Shaping a nanobody against an Acidothermus phosphatase-family protein

The target is the TLP18.3, Psb32 and MOLO-1 founding protein of phosphatase from Acidothermus, possibly a single domain of it: MPGGESGGIVALSARGGVASPPRSGPLTPREADVIRQALAAAREETGLWFSAFIGPLGGDVRREARRLHAALGERAEHAVLVVIEPEARAVEIVTGRAARRRLDDQAAALAAVSMATMLGGGDLVGALVQGLRMLAEAAARPPVPGQAQR

The starting binder is a nanobody (VHH): QVQLVESGGGVVQPGRSLRLSCAASGSIGRLEDMGWYRQAPGKQRELVASILIRYGQTNYADSVKGRFTISRDNSKNTMYLQMNSLKPEDTAVYYCYALLAPRGDGSPTRIKMYWGQGTQVTVSS

The predicted pose of the binder on its target:
Amino acid sequence: MPGGESGGIVALSARGGVASPPRSGPLTPREADVIRQALAAAREETGLWFSAFIGPLGGDVRREARRLHAALGERAEHAVLVVIEPEARAVEIVTGRAARRRLDDQAAALAAVSMATMLGGGDLVGALVQGLRMLAEAAARPPVPGQAQR
Amino acid sequence: QVQLVESGGGVVQPGRSLRLSCAASGSIGRLEDMGWYRQAPGKQRELVASILIRYGQTNYADSVKGRFTISRDNSKNTMYLQMNSLKPEDTAVYYCYALLAPRGDGSPTRIKMYWGQGTQVTVSS
Repeated sequence: MPGGESGGIVALSARGGVASPPRSGPLTPREADVIRQALAAAREETGLWFSAFIGPLGGDVRREARRLHAALGERAEHAVLVVIEPEARAVEIVTGRAARRRLDDQAAALAAVSMATMLGGGDLVGALVQGLRMLAEAAARPPVPGQAQR
Repeated sequence: QVQLVESGGGVVQPGRSLRLSCAASGSIGRLEDMGWYRQAPGKQRELVASILIRYGQTNYADSVKGRFTISRDNSKNTMYLQMNSLKPEDTAVYYCYALLAPRGDGSPTRIKMYWGQGTQVTVSS
């Protein structure tokens, strides 16, 4: 099972992840680096913490996504977690309370739809890169003239 | 659960038209996106057309722009793909898909993709 499953588990953040993911995981080292760079860019643009979790999840994806987000600890309030189960083609985006003020459910839903569509075509890395870009752009939108950042 | 049922496939000569239908039924939550993929033998699966439900925005693969039109009947959870000026390279199994979010809970977004079983389109002389 380990190393032989396409559904290996990978957790990535801007500060790092697996230095050299096993070849049996869902990502090559280069693919993981591309995603880490996208996470770092999103954090730099927004000030929010972005993380991604990729892998087969037993049971309820919603419940597992909440658990993984809570495990971010003190940063969870300002964190955006993207959870992907590639074989189930399920995407869950969990935003902490402070993060939700900058990235509402509608913007998160649009990014999740974009990612799920790309997953349907088999493009996991592209789905994450594009989805993270959409989330960061939504959270970083400059205010309209006459509106303060709120 | 959710079921997607395609219909309208068949064998036609080049230059002719077909209209595919996809009906969604079951415990449908919030429908976010519907569309079509196709897969020809020995080729990678290709997104053909999609419609983003909230905004009505459509997208098409370059190879079908101007020939294919995606539309939907909001009252029936049914989507259509009108395929005009068919070419031999359009030969493939066409799969409809739908992206759904959970009904009514207001939680952070969870999106799942559902697929039909596919319908064959064959374009040959």

Residues are numbered sequentially along each chain, not by an antibody scheme. The site combines a target strand with neighbouring helices. Binder T109, I111 and M113, in CDR3, pair backbone to backbone with target I93, V91 and R89. Binder E32, D33, Y37, L47 and L99 meet a helical face bearing target V113, A116, T117, G120 and G121. All structures and outcomes here are computed, and none comes from an assay. Each step makes one or more swaps in the template, the best design so far.

Should L99V be made in CDR3, recognition of the target is predicted to deteriorate sharply. Leucine rests against target V113 and A116, whereas the valine form has no reliable placement. Valine is shorter and branches nearer the backbone, so it probably cannot reach across the same hydrophobic patch. The template keeps L99.

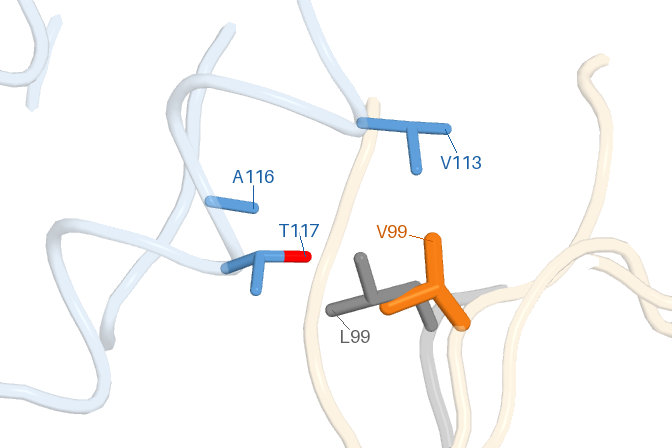
L99V beside target V113, A116 and T117, with the old side chain gray, the new one orange and the target's residues blue. In every panel, a dashed line is a polar contact in that particular model; the text counts only contacts that most of the models share.

Binding with D33Y, in CDR1, is predicted to worsen greatly. The aspartate touches target V113 and hydrogen bonds to T117; with tyrosine, no convincing complex emerges. A bulky ring may be a poor substitute for a compact hydrogen bond acceptor here. The swap is dropped.

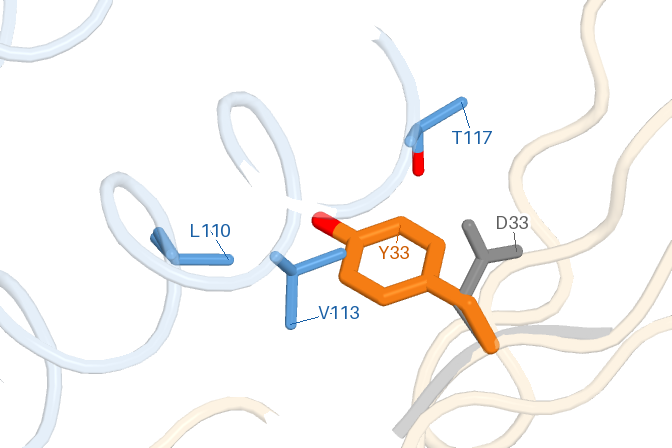
D33Y beside target L110, V113 and T117.

Against the target, the R110D form is expected to perform far worse than the template. This CDR3 arginine lies against target E92 and forms a salt bridge with it. The variant's placement is uncertain, but putting one carboxylate opposite another would plausibly turn attraction into repulsion. Arginine stays.

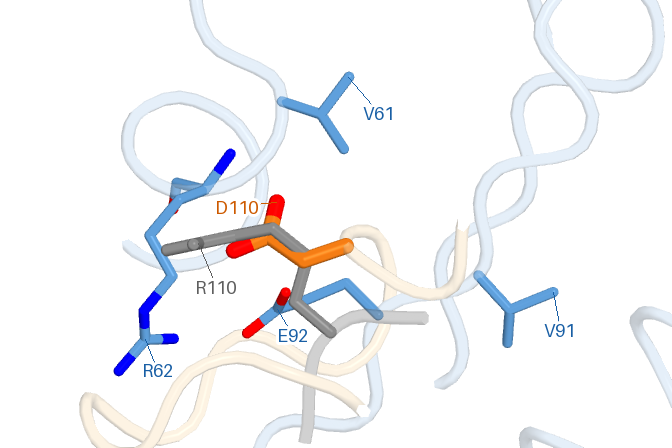
R110D beside target V61, R62, V91 and E92.

After Y97L, at the base of CDR3, the computed affinity is much lower. Tyrosine only grazes target T117, and leucine makes no lasting contact. Elsewhere, binder Y37 loses its hydrogen bond to the target G121 backbone, binder K112 leaves target A90, and binder M113 trades target G120 for A116. The ring may therefore help position its neighbours, and the template retains it.

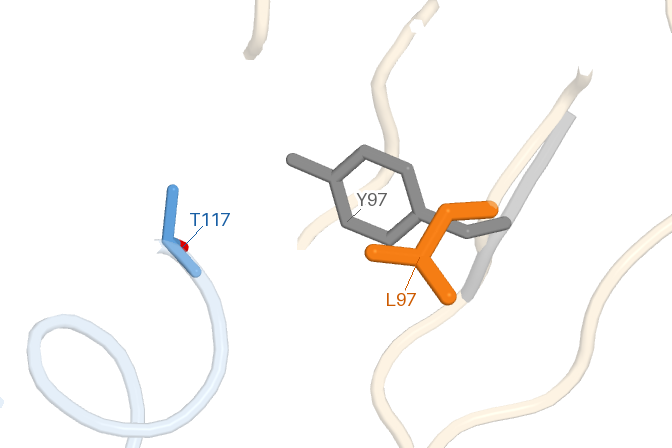
Y97L beside target T117.

Should E32I/D33T/T109L/R110E be made, modelled recognition deteriorates severely. In the template, the two CDR1 acids touch target V113, binder T109 lies against target A108, and binder R110 pairs with target E92. The variant finds no dependable pose. Its charge reversal echoes R110D and is a reasonable suspect, but the four swaps cannot be separated. None is kept.

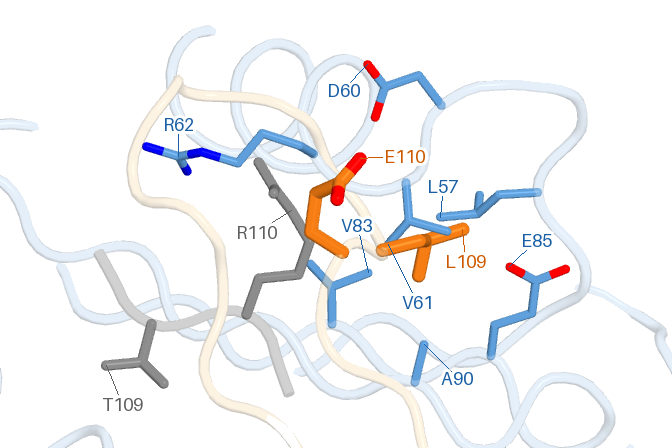
T109L and R110E, with target residues including V61, R62, E85 and A90.

Predicted binding with D33Y/Y97G/P108S/I111F worsens. The nanobody shifts on the site. Binder I111 had paired with the target V91 backbone and touched A112 and V113; phenylalanine instead meets target A108 and A109. Binder Y33 still touches target V113 but lacks the bond to T117, G97 makes no stable contact, and S108 brushes target V94, T95 and R100. The penalty is smaller than for D33Y alone, perhaps because the shift brings new contacts, such as a hydrogen bond from binder T109 to target R100. The template stands.

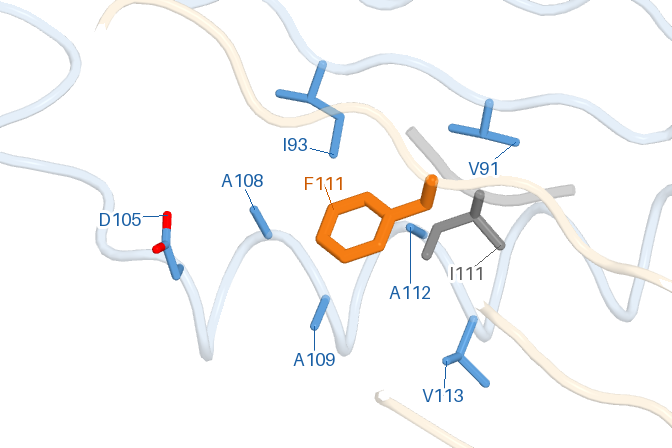
I111F, with target residues including V91, A108, A109, A112 and V113.

Against the target, the Y55F/Y97N/G106E/S107T form is predicted to fall far below the template. Phenylalanine lacks the hydroxyl with which binder Y55, in CDR2, probably makes its hydrogen bond to target Q106. The set also removes the binder's Y97 ring and alters S107, which touches target R62. Without a trustworthy pose the cause remains open, and all four swaps are discarded.

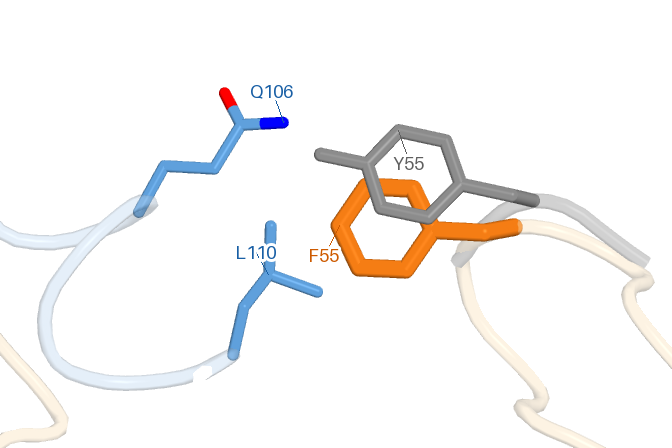
Y55F beside target Q106 and L110.

After R54S/L99V/P108R/I111W, the expected affinity is far lower. Binder R54 and P108 only skim the target, while L99 and I111 sit against its helix around V113. No clear complex forms in the model. L99V is already damaging alone, and tryptophan may be too large for the space between strand and helix. The template is unchanged.

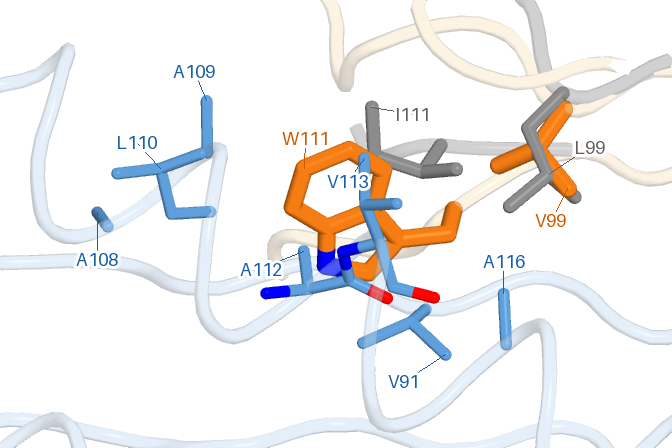
I111W and L99V, with target residues including V91, A112, V113 and A116.

Should Y55T/P108E/T109L/M113Y be made, recognition is expected to deteriorate greatly. Binder T109 and M113 both pair with the target strand, and the methionine also lies against target R89 and G120. Bulkier side chains might disturb that pairing, and threonine at binder position 55 may fall short of target Q106. The variant cannot be placed with confidence, so these remain guesses. The set is left behind.

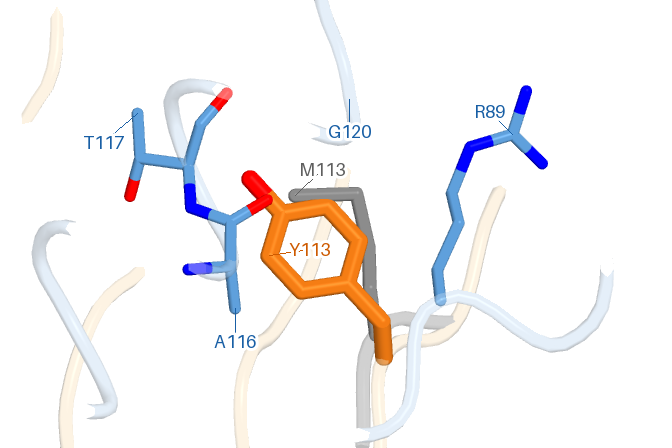
M113Y beside target R89, A116, T117 and G120.

Modelled binding with T109K worsens sharply. Threonine pairs with the target I93 backbone and nestles against A108, while the lysine form has no settled pose. Lysine could make the same backbone bonds, so its side chain is the likely problem: it is long, and it brings positive charge near target R100. Threonine stays.

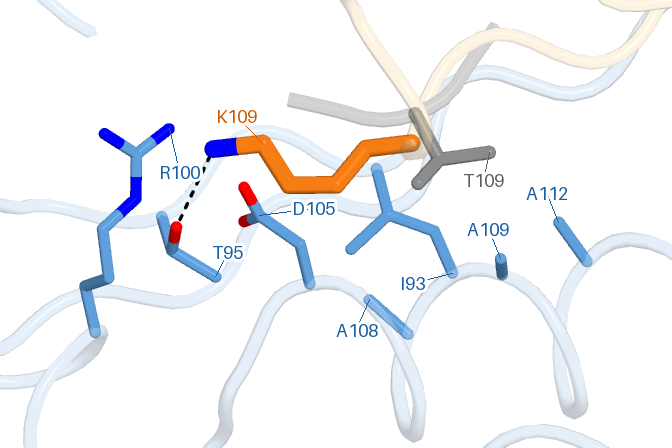
T109K, with target residues including I93, R100, D105 and A108.

Against the target, the L52N/Y55W/S107A/M113L form is computed to perform far worse than the template. Binder L52 originally grazes target V113, Y55 bonds to target Q106, S107 touches target R62, and M113 lies over target R89 and G120. Branched leucine may fit there less easily than flexible methionine, but no reliable pose shows which swap matters. None is carried forward.

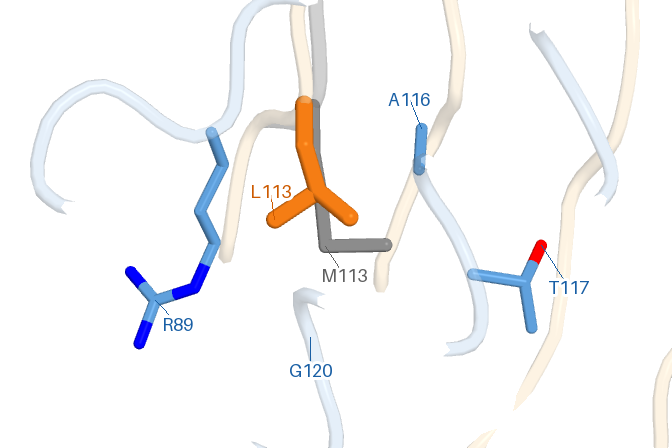
M113L beside target R89, A116, T117 and G120.

After Y97D, the predicted affinity is much lower. Aspartate makes no persistent target contact, binder Y37 loses both its hydrogen bond and its packing with target G121, and binder W115 leaves target G120. Hydrophobic and charged replacements thus both disturb binder Y37, which strengthens the inference that Y97 braces this part of the interface. Tyrosine remains.

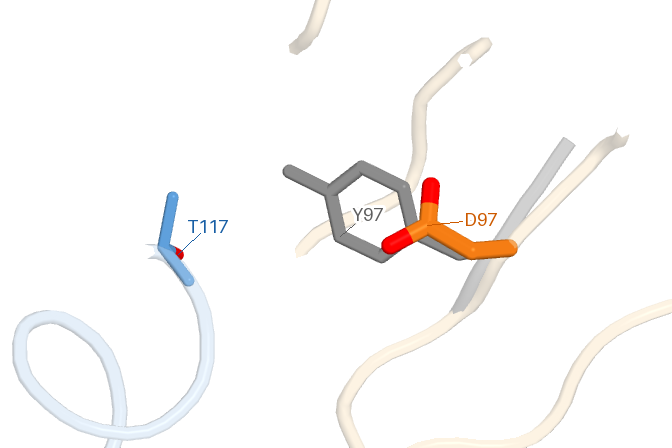
Y97D beside target T117.

Should P108Y be made in CDR3, recognition is predicted to improve. Proline only brushes target D105, whereas tyrosine lies against target R62, A65 and E92. Its broad ring probably suits the alanine and the aliphatic stems of the two charged residues. Nearby, binder D105 gains salt bridges to target R62 and R66, and binder S107 hydrogen bonds to target R66, although binder M113 loses its packing against target R89. Removing proline may also free the loop to adjust. This design becomes the template.

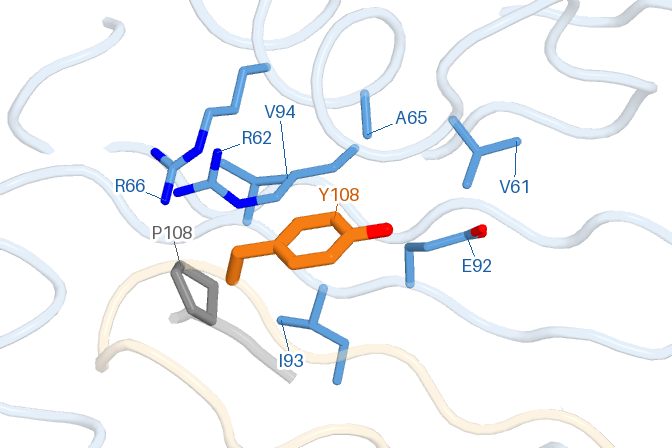
P108Y, with target residues including R62, A65, R66 and E92.

Computed binding with R30S/D33E/R103D/G104Q improves. Binder positions 103 and 104 previously had no stable contact. Now D103 forms a salt bridge with target R62, and Q104 rests on target D105 and hydrogen bonds to its backbone. Binder E33 keeps the contact with target V113 and bonds to T117, as D33 did at the start but no longer does in the template. Binder position 30 stays out of contact. An acid in place of an arginine should suit the basic patch, but no swap is isolated. All four enter the template.

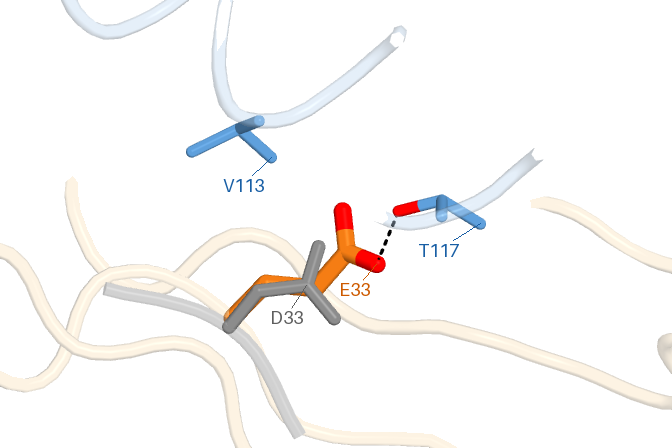
D33E beside target V113 and T117.

Against the target, the R54K/G106A/S107W/I111Y form is predicted to perform far worse than this template. Binder R54 makes only glancing contact, but G106 and S107 now hydrogen bond through their backbones to target T95, and S107 also bonds to target R66. The variant has no credible pose. Larger residues could crowd this close-fitting stretch, and tyrosine again puts a ring in place of binder I111. The swaps are rejected.

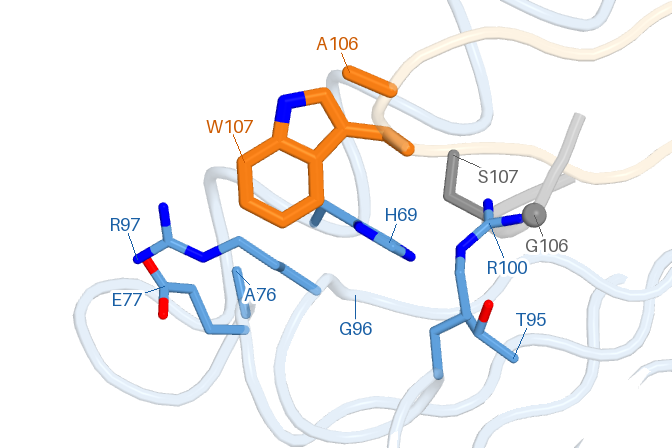
S107W and G106A, with target residues including T95, G96, R97 and R100.

The best design carries R30S/D33E/R103D/G104Q/P108Y, has a confidently modelled interface and is predicted to bind far better than the start: QVQLVESGGGVVQPGRSLRLSCAASGSIGSLEEMGWYRQAPGKQRELVASILIRYGQTNYADSVKGRFTISRDNSKNTMYLQMNSLKPEDTAVYYCYALLAPDQDGSYTRIKMYWGQGTQVTVSS

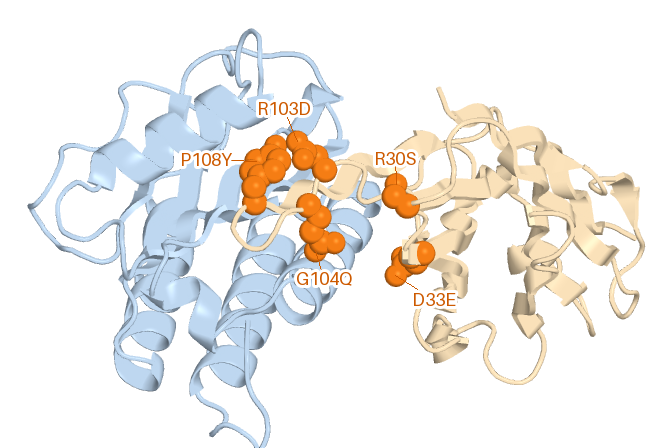
The whole final complex, with the target pale blue, the binder pale orange and the side chains that differ from the start as orange spheres.

The predictions favor a binder whose CDR3 pairs with the target strand from R89 to T95 through binder positions 107, 109, 111 and 113. Along that stretch they favor tyrosine at 108 against target R62, A65 and E92, compact threonine at 109, and arginine at 110 facing target E85 and E92. Acids at binder 103 and 105 complement target R62 and R66. On the helical face, the preferred design has leucine at 99 over target V113 and A116, an acid at 33 bonding to target T117, and framework Y37 and W115 near target G120, apparently supported by binder Y97.

The clearest things to avoid in the binder are an acid at 110, lysine at 109, valine at 99, tyrosine at 33 and loss of the ring at 97. Aromatics at 111 and replacements at 55, 106, 107 and 113 also appear only in designs predicted to bind worse, but always alongside other swaps, so the case against them is less certain.